# A nanobody against an FHA domain-containing protein

Target, an FHA domain-containing protein from an Acidobacteriota bacterium: MIPSSRLALPNDKTITISVISGRSKGLAHRITNPKNSIGNIGSGANIEIDDPRVSSLHCAVGVTEDTVRLCDLDSTNGTYVNDERVQATNLEHLSEFCVGSTVLLVTILPKRPTDIR

Starting nanobody: QVQLQESGGGLVQAGGSLRLSCAASGSDISDSAVGWYRQAPGKEREFVAGIYLFDRTKYADSVKGRFTISRDNAKNTVYLQMNSLKPEDTAVYYCAVAVDYGRGHGRTGEEFYDYWGQGTQVTVSS

Modelled complex:
């Protein structure tokens, strides 16, 4: 296991967070910053979710060269992975997590050679 | 391993101001949860202020509006500006940091913090 030590976008991967269930279904956010806040509509978060049970600063996704890490930011209703409330956990390709009534999916895909430049 | 060194304490008259500094070495604390705690003689250590990811801040009710926490990431240092000081603010002030990404943010309990400074004395006279 490689511990997370420094936030940085990986040069060789594309990371996307998509909403797969809830009012915001179909929203897709390509990760372009090493840290990304998630909050309700109007909060000013990097990713805004239309869900009244989502806190204004609910959780965040931090990215290192090797990891994608989800952390709860002391949200009112919690952040869930595999139906368990989490403080922080690493996410893999196709991991799902839930905030309020909204389910999000993480995709981590290698970049094509022409995209790496 | 992180080392924390508080400074800026001292004796000040009621109504005065002090700025405490918490300088970190051994690890970059720019994205870490950092808290200030204080312990007065004969009392339990209590939360004073915290600064978290995305510069979210929290304050104990007793200091809200008078104290401001901030950080200077270029200096790897967190500050506590204390204005309108009262004799009941007299205490040893400690800074604490949680170094694991995702730990401690928004949390005020001491159990979330991994490294603590030695403390700096603040004495407020009438």
């Amino acid at each position: 296991m490689i511990p997370s030590s420094r936030l940085a976008l990986p040069n060789d991967k594309t990371i996307t967070i998509s909403v797969i269930s809830g009012r915001s279904k179909g929203l897709a956010h390509r990760i372009t910053n090493p840290k990304n806040s998630i909050g309700n509509i109007g909060s000013g978060a990097n990713i805004e979710i239309d869900d009244p049970r989502v806190s204004s600063l609910h959780c965040a996704v931090g990215v290192t060269e090797d990891t994608v890490r989800l952390c709860d930011l002391d949200s009112t209703n919690g952040t869930y992975v595999n139906d368990e409330r989490v403080q922080a956990t690493n996410l893999e390709h196709l991991s799902e997590f839930c905030v309020g009534s909204t389910v999000l999916l993480v995709t981590i895909l290698p970049k094509r050679p022409t995209d790496i430049r | 391993q992180v080392q924390l060194q508080e400074s800026g304490g001292g004796l000040v008259q009621a109504g005065g101001s002090l700025r405490l500094s918490c300088a970190a070495s051994g690890s970059d604390i720019s994205d870490s949860a950092v808290g200030w705690y204080r312990q007065a003689p004969g009392k339990e250590r209590e939360f004073v202020a915290g600064i978290y990811l995305f510069d979210r801040t929290k304050y104990a009710d007793s200091v809200k509006g008078r104290f401001t926490i901030s950080r200077d990431n270029a200096k790897n240092t967190v500050y506590l500006q204390m204005n309108s000081l009262k004799p009941e603010d007299t205490a040893v002030y400690y800074c604490a940091v949680a170094v694991d990404y995702g730990r401690g943010h928004g949390r005020t309990g001491e159990e979330f913090y991994d490294y603590w400074g030695q403390g700096t004395q603040v004495t407020v006279s009438s």

We number each chain sequentially, without an antibody numbering scheme. All structures and effects here are computed, and real binding may differ.

The site on the target takes in strand residues Lys35, Ala60, Gly62, Arg69 and Cys71, along with loop residues Leu7, Leu57, Leu73 and Asp74. The nanobody starts with Asp31 from CDR1, Phe54 from CDR2 and Tyr101 from CDR3 among the residues touching it. Each round alters the working design, meaning the best so far, and is compared with it.

Round 1. With Y101F, the nanobody is predicted to bind more tightly. Tyr101 lies against the target's Leu7, Gly62, Arg69 and Cys71, and phenylalanine keeps that seat, although a backbone hydrogen bond to Arg69 drops out. The ring's surroundings are largely nonpolar, so shedding the hydroxyl may avoid burying an unpaired polar group. We carry Y101F forward.

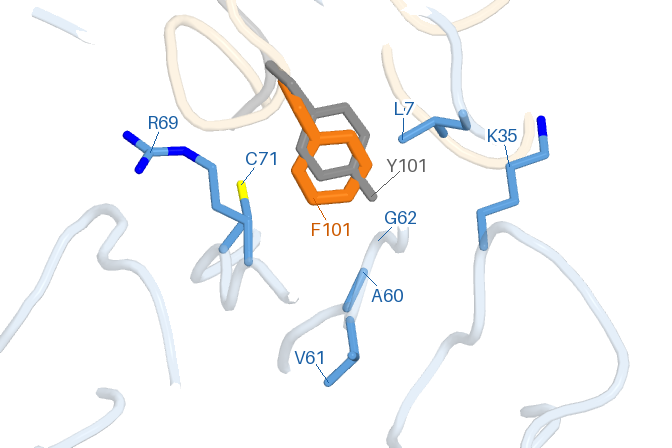
Y101F near target Leu7, Gly62, Arg69 and Cys71, with the old side chain gray, the new one orange and target residues blue. Here and below, any dashes link polar atoms that lie close in one sampled model; only those that persist from model to model count as bonds in the text.

Round 2. If D100E+H105Y is made in CDR3, binding is likely to be better. The longer Glu100 keeps the salt bridge to target Arg69 and now also rests against it. Tyr105 extends histidine's contact with target Leu73 to Asp74. Nearby, binder Arg56 trades its hold on target Leu57 and Leu73 for a salt bridge to Asp74. Either replacement could be responsible, and both join the working design.

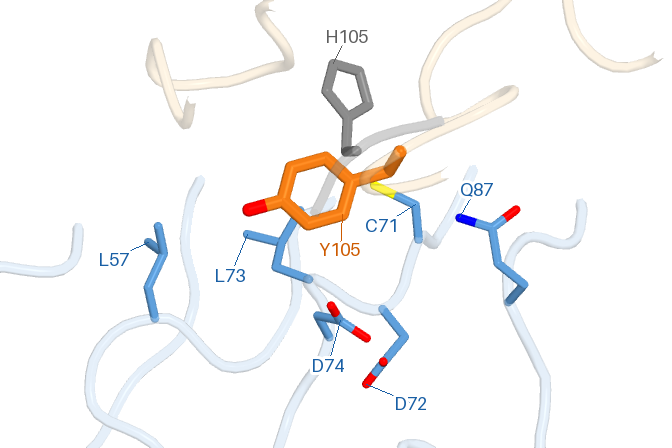
H105Y beside target Leu73 and Asp74.

Round 3. Relative to the working design, L53I makes the predicted interaction neither stronger nor weaker. Leu53, in CDR2, only grazes the target's Lys35, Ala60, Cys71 and Leu73. Isoleucine settles against Lys35, while contacts elsewhere come and go. These similarly sized hydrophobic residues appear interchangeable, and leucine stays.

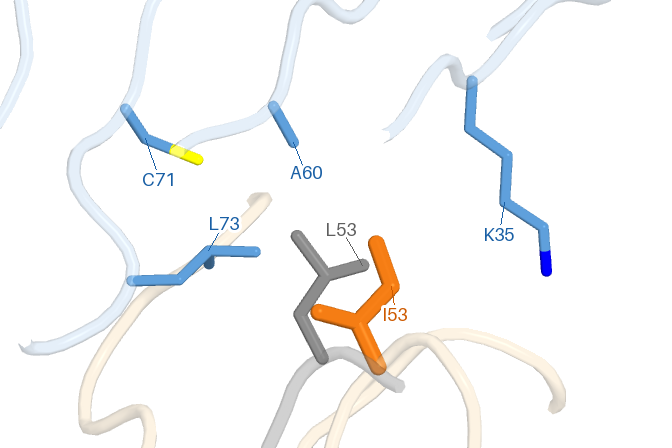
L53I near target Lys35, Ala60, Cys71 and Leu73.

Round 4. With F54W, modelled binding is about as tight as before. Phe54 covers the target's Lys35, Ser37, Leu57, Ala60 and Leu73, and tryptophan keeps all but Leu57. The patch seems to accept a larger aromatic ring without rewarding it, so we keep phenylalanine.

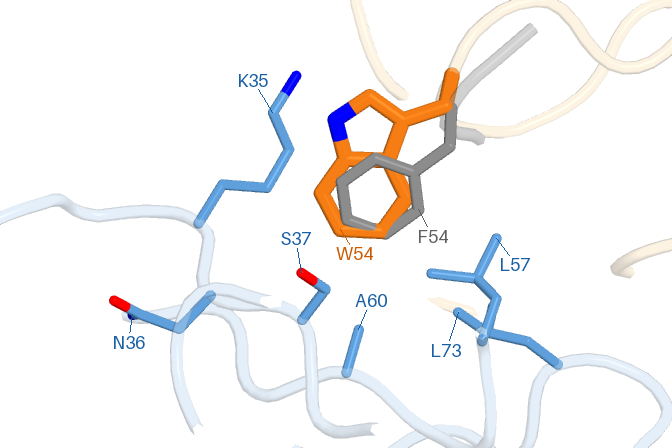
F54W among target Lys35, Ser37, Leu57, Ala60 and Leu73.

Round 5. If we make F54T+E100T, binding is likely to be far poorer. No reliable bound arrangement emerges. The threonines remove both the ring covering target Ala60 and Leu73 and the charge paired with target Arg69. Both losses could matter, and this round cannot separate them.

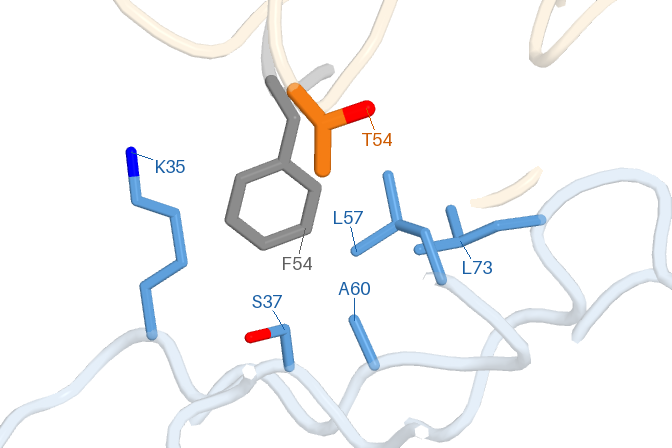
F54T laid onto the earlier design's pose, near target Lys35, Ala60 and Leu73.

Round 6. F54V makes the computed interaction much weaker than the working design's. Valine still reaches target Leu57 and Leu73 but gives up Lys35, Ser37 and Ala60. Binder Leu53 and Tyr105 pick up contact with target Cys71, without making good the loss. Hydrophobicity alone seems insufficient at position 54; the ring's breadth probably matters.

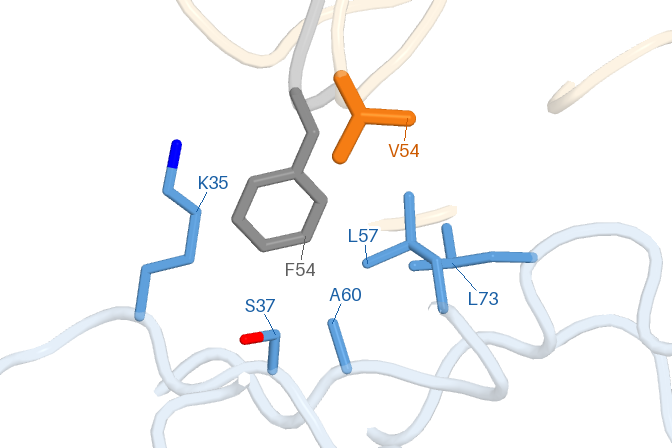
F54V with target Lys35, Ser37, Leu57, Ala60 and Leu73.

Round 7. With L53E, we expect the nanobody to bind more loosely. Leucine's light touch gives way to no lasting contact, and binder Phe101 stops resting on target Arg69. Glutamate forms no salt bridge with target Lys35, so its charge may sit unpaired beside a mostly nonpolar patch.

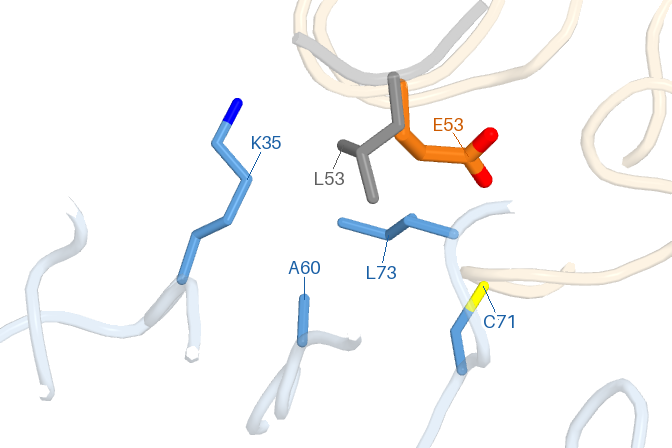
L53E near target Lys35, Ala60, Cys71 and Leu73.

Round 8. If Y105N is made, binding is likely to be poorer. Tyrosine spans target Leu73 and Asp74, whereas the smaller asparagine reaches only Leu73. Binder Arg56 also leaves its salt bridge with Asp74 and returns to target Leu57 and Leu73. This suggests that the tyrosine ring provides useful coverage of that loop.

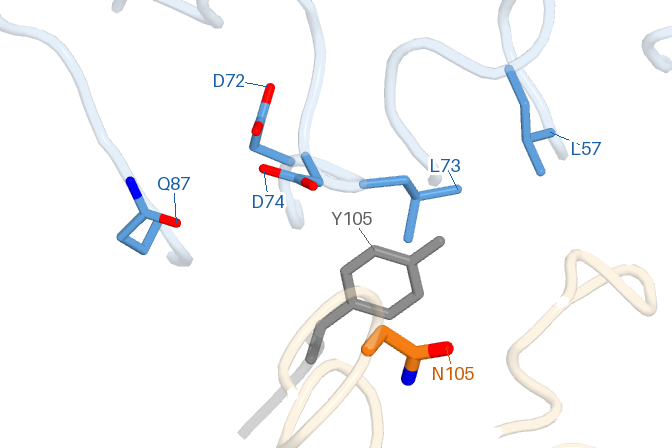
Y105N beside target Leu73 and Asp74.

Round 9. Against the working design, L53W makes the predicted interaction much weaker. Despite its size, tryptophan merely brushes target Lys35, and binder Lys58 takes over from Arg56 as the partner of target Asp74. The contacts do not explain so large a drop, though bulk beside binder Phe54 may disturb the fit.

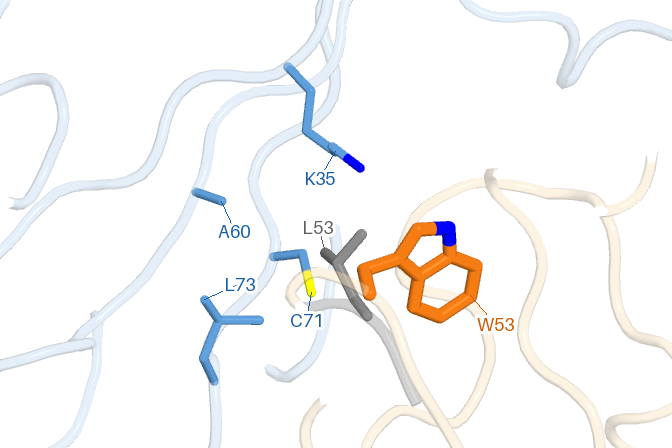
L53W near target Lys35, Ala60, Cys71 and Leu73.

Round 10. With G102P, the nanobody is predicted to bind far more loosely. Gly102, in CDR3, makes a backbone hydrogen bond to target Gln87, while the proline variant has no dependable placement on the target. Proline lacks a backbone NH and restricts the chain's angles, either of which could upset this loop.

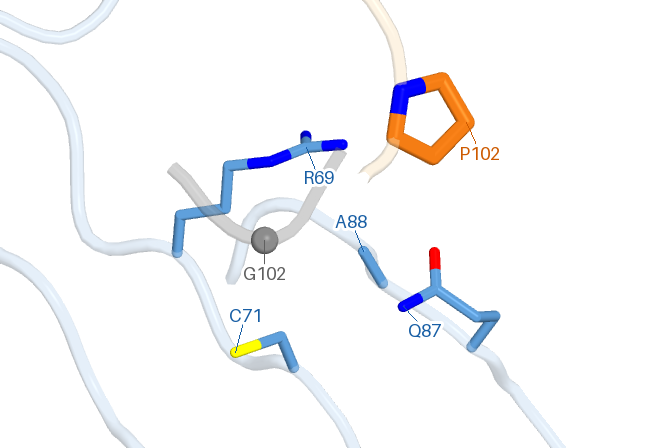
G102P laid onto the earlier design's pose, near target Arg69, Cys71 and Gln87.

Round 11. If E100D+F101M is made, binding is likely to be much poorer. Asp100 loses the salt bridge and hardly reaches target Arg69. Met101 retains target Leu7, Gly62, Arg69 and Cys71, but misses Lys35, Ala60 and Val61, which phenylalanine touches in the working design. Aspartate formed that bridge in the starting design, so losing the ring may also unsettle its neighbor, but neither replacement is tested alone here.

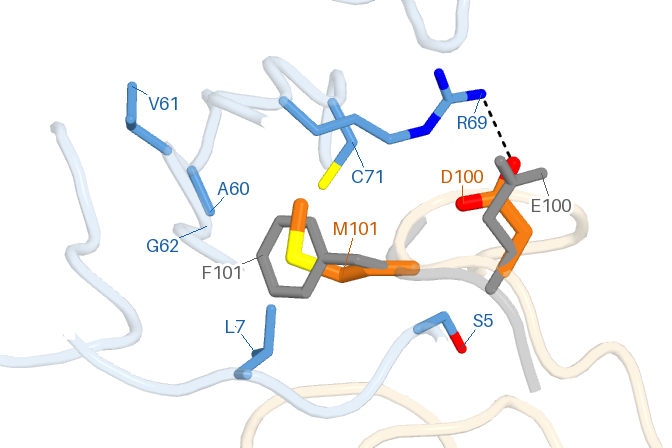
E100D+F101M near target Leu7, Ala60, Val61, Arg69 and Cys71.

Round 12. F54H leaves the modelled interaction far weaker than the working design's. The prediction finds no convincing complex. Histidine is aromatic, but smaller and more polar than phenylalanine or tryptophan, and probably a poor cover for target Leu57, Ala60 and Leu73.

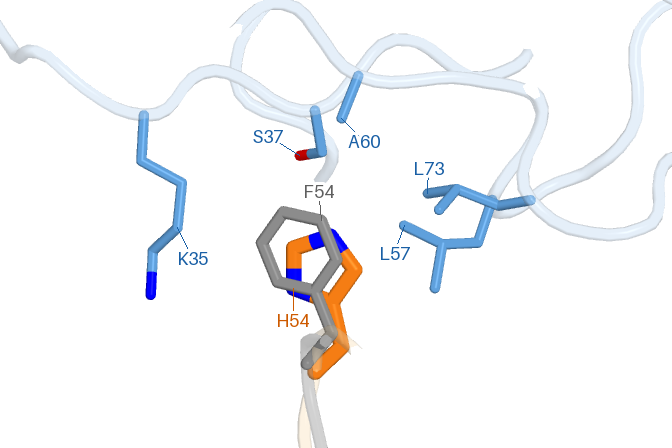
F54H laid onto the earlier design's pose, near target Leu57, Ala60 and Leu73.

Round 13. With G102L, we expect far looser binding. Again the complex is too uncertain to show whether the bond to target Gln87 survives. Leucine has the backbone NH that proline lacks, so the shared problem is more plausibly a lack of room, or a loop shape that only glycine adopts easily.

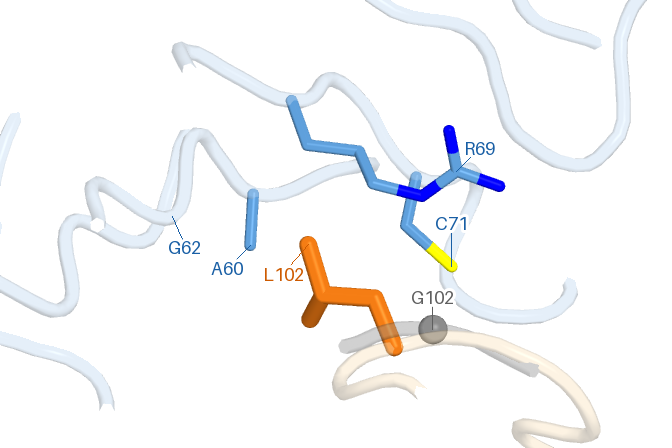
G102L near target Ala60, Gly62, Arg69 and Cys71.

Round 14. If D31N is made, binding is likely to be better. Asp31 touches target Leu7 and forms a salt bridge with Lys35. Asparagine stays against both, replaces the bridge with a hydrogen bond, and adds a backbone hydrogen bond to target Ser4. Binder Ser27 now hydrogen-bonds to target Ser5, and binder Val99 to the Ser4 backbone, while Glu100 and Phe101 give up some contact with target Arg69. A neutral amide may let the target's N-terminal segment settle closer. D31N enters the working design.

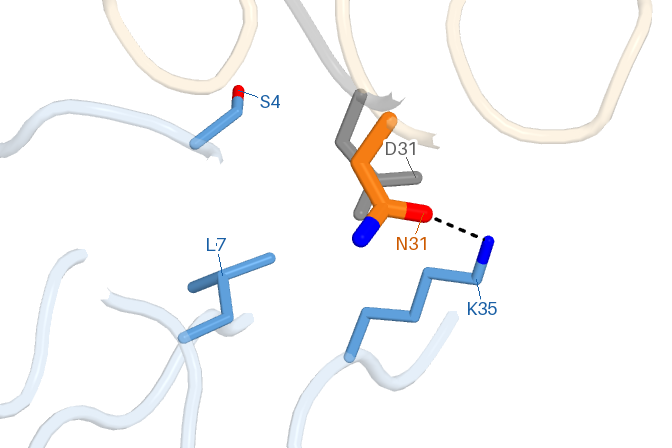
D31N with target Ser4, Leu7 and Lys35.

Round 15. R107Q makes the computed interaction neither stronger nor weaker. In the starting design, this CDR3 arginine forms salt bridges to target Asp72 and Asp74, but by now it only skims Asp74 and Gln87. Glutamine just brushes Asp74, so the charge appears dispensable. Arginine stays.

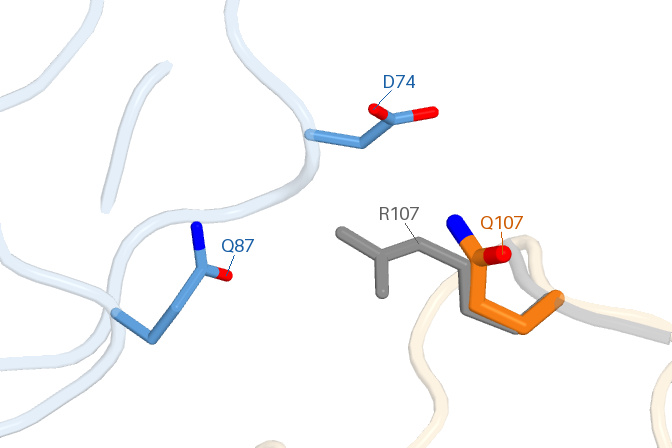
R107Q near target Asp74 and Gln87.

Round 16. With S32G+F54I, the nanobody is predicted to bind far more loosely. No trustworthy arrangement remains. Ser32, in CDR1, has only slight contact with target Ser4, whereas Phe54 covers the patch from target Lys35 to Leu73. The valine result makes losing the ring a likely cause, but glycine could also loosen CDR1.

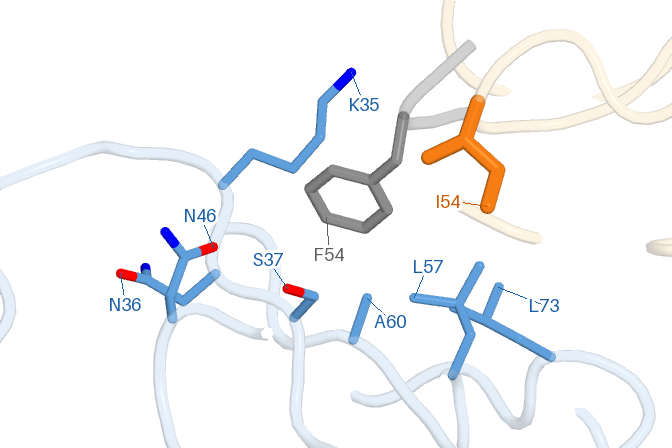
F54I among target Lys35, Asn36, Leu57, Ala60 and Leu73.

Round 17. If I29V is made, binding is likely to be poorer. Neither side chain at this CDR1 position holds a contact with the target. Yet binder Asn31 no longer rests on target Lys35, nor Phe54 on target Asn36, while contacts with target Arg69 return. Isoleucine may support the loop from within, though the contacts leave the cause open.

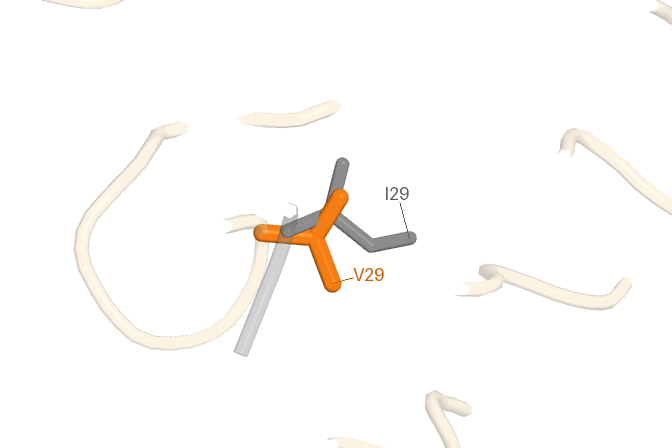
I29V, with no target residue close enough to be drawn.

Round 18. Relative to the working design, F112Y leaves the predicted interaction about the same. Neither ring at this CDR3 position engages the target steadily, so the added hydroxyl presumably has little to act on. Phenylalanine stays.

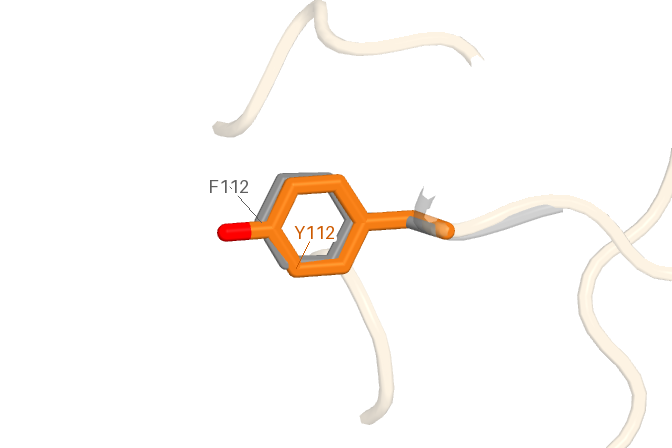
F112Y, with no target residue close enough to be drawn.

The best design overall comes from round 14 and carries D31N+D100E+Y101F+H105Y. It is predicted to bind far better than the starting nanobody, with a confidently modelled interface.

Final nanobody: QVQLQESGGGLVQAGGSLRLSCAASGSDISNSAVGWYRQAPGKEREFVAGIYLFDRTKYADSVKGRFTISRDNAKNTVYLQMNSLKPEDTAVYYCAVAVEFGRGYGRTGEEFYDYWGQGTQVTVSS

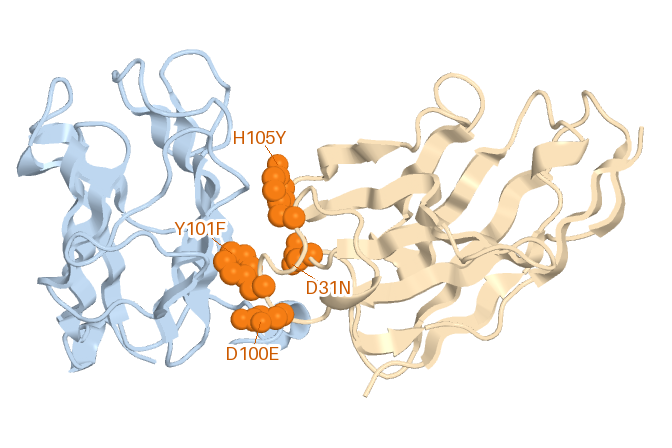
The whole final complex, with the target pale blue, the binder pale orange and side chains that differ from the start as orange spheres.

So what does this target want? The predictions favor an interface built on large hydrophobic rings. Binder position 54 needs phenylalanine or tryptophan over target Lys35, Ala60 and Leu73. Position 101 favors phenylalanine against target Leu7, Ala60, Val61, Gly62 and Cys71. Around these, the best design places Tyr105 on target Leu73 and Asp74, Glu100 opposite target Arg69, and a neutral Asn31 by target Lys35. Backbone hydrogen bonds from binder Asn31, Val99 and Phe101 hold the target's N-terminal segment.

The predictions also favor keeping the binder's Gly102 and Ile29, with leucine or isoleucine at 53, while 107 and 112 tolerate the replacements tried. They argue against small or polar residues at 54, acidic or bulky ones at 53, asparagine at 105, and proline or leucine at 102.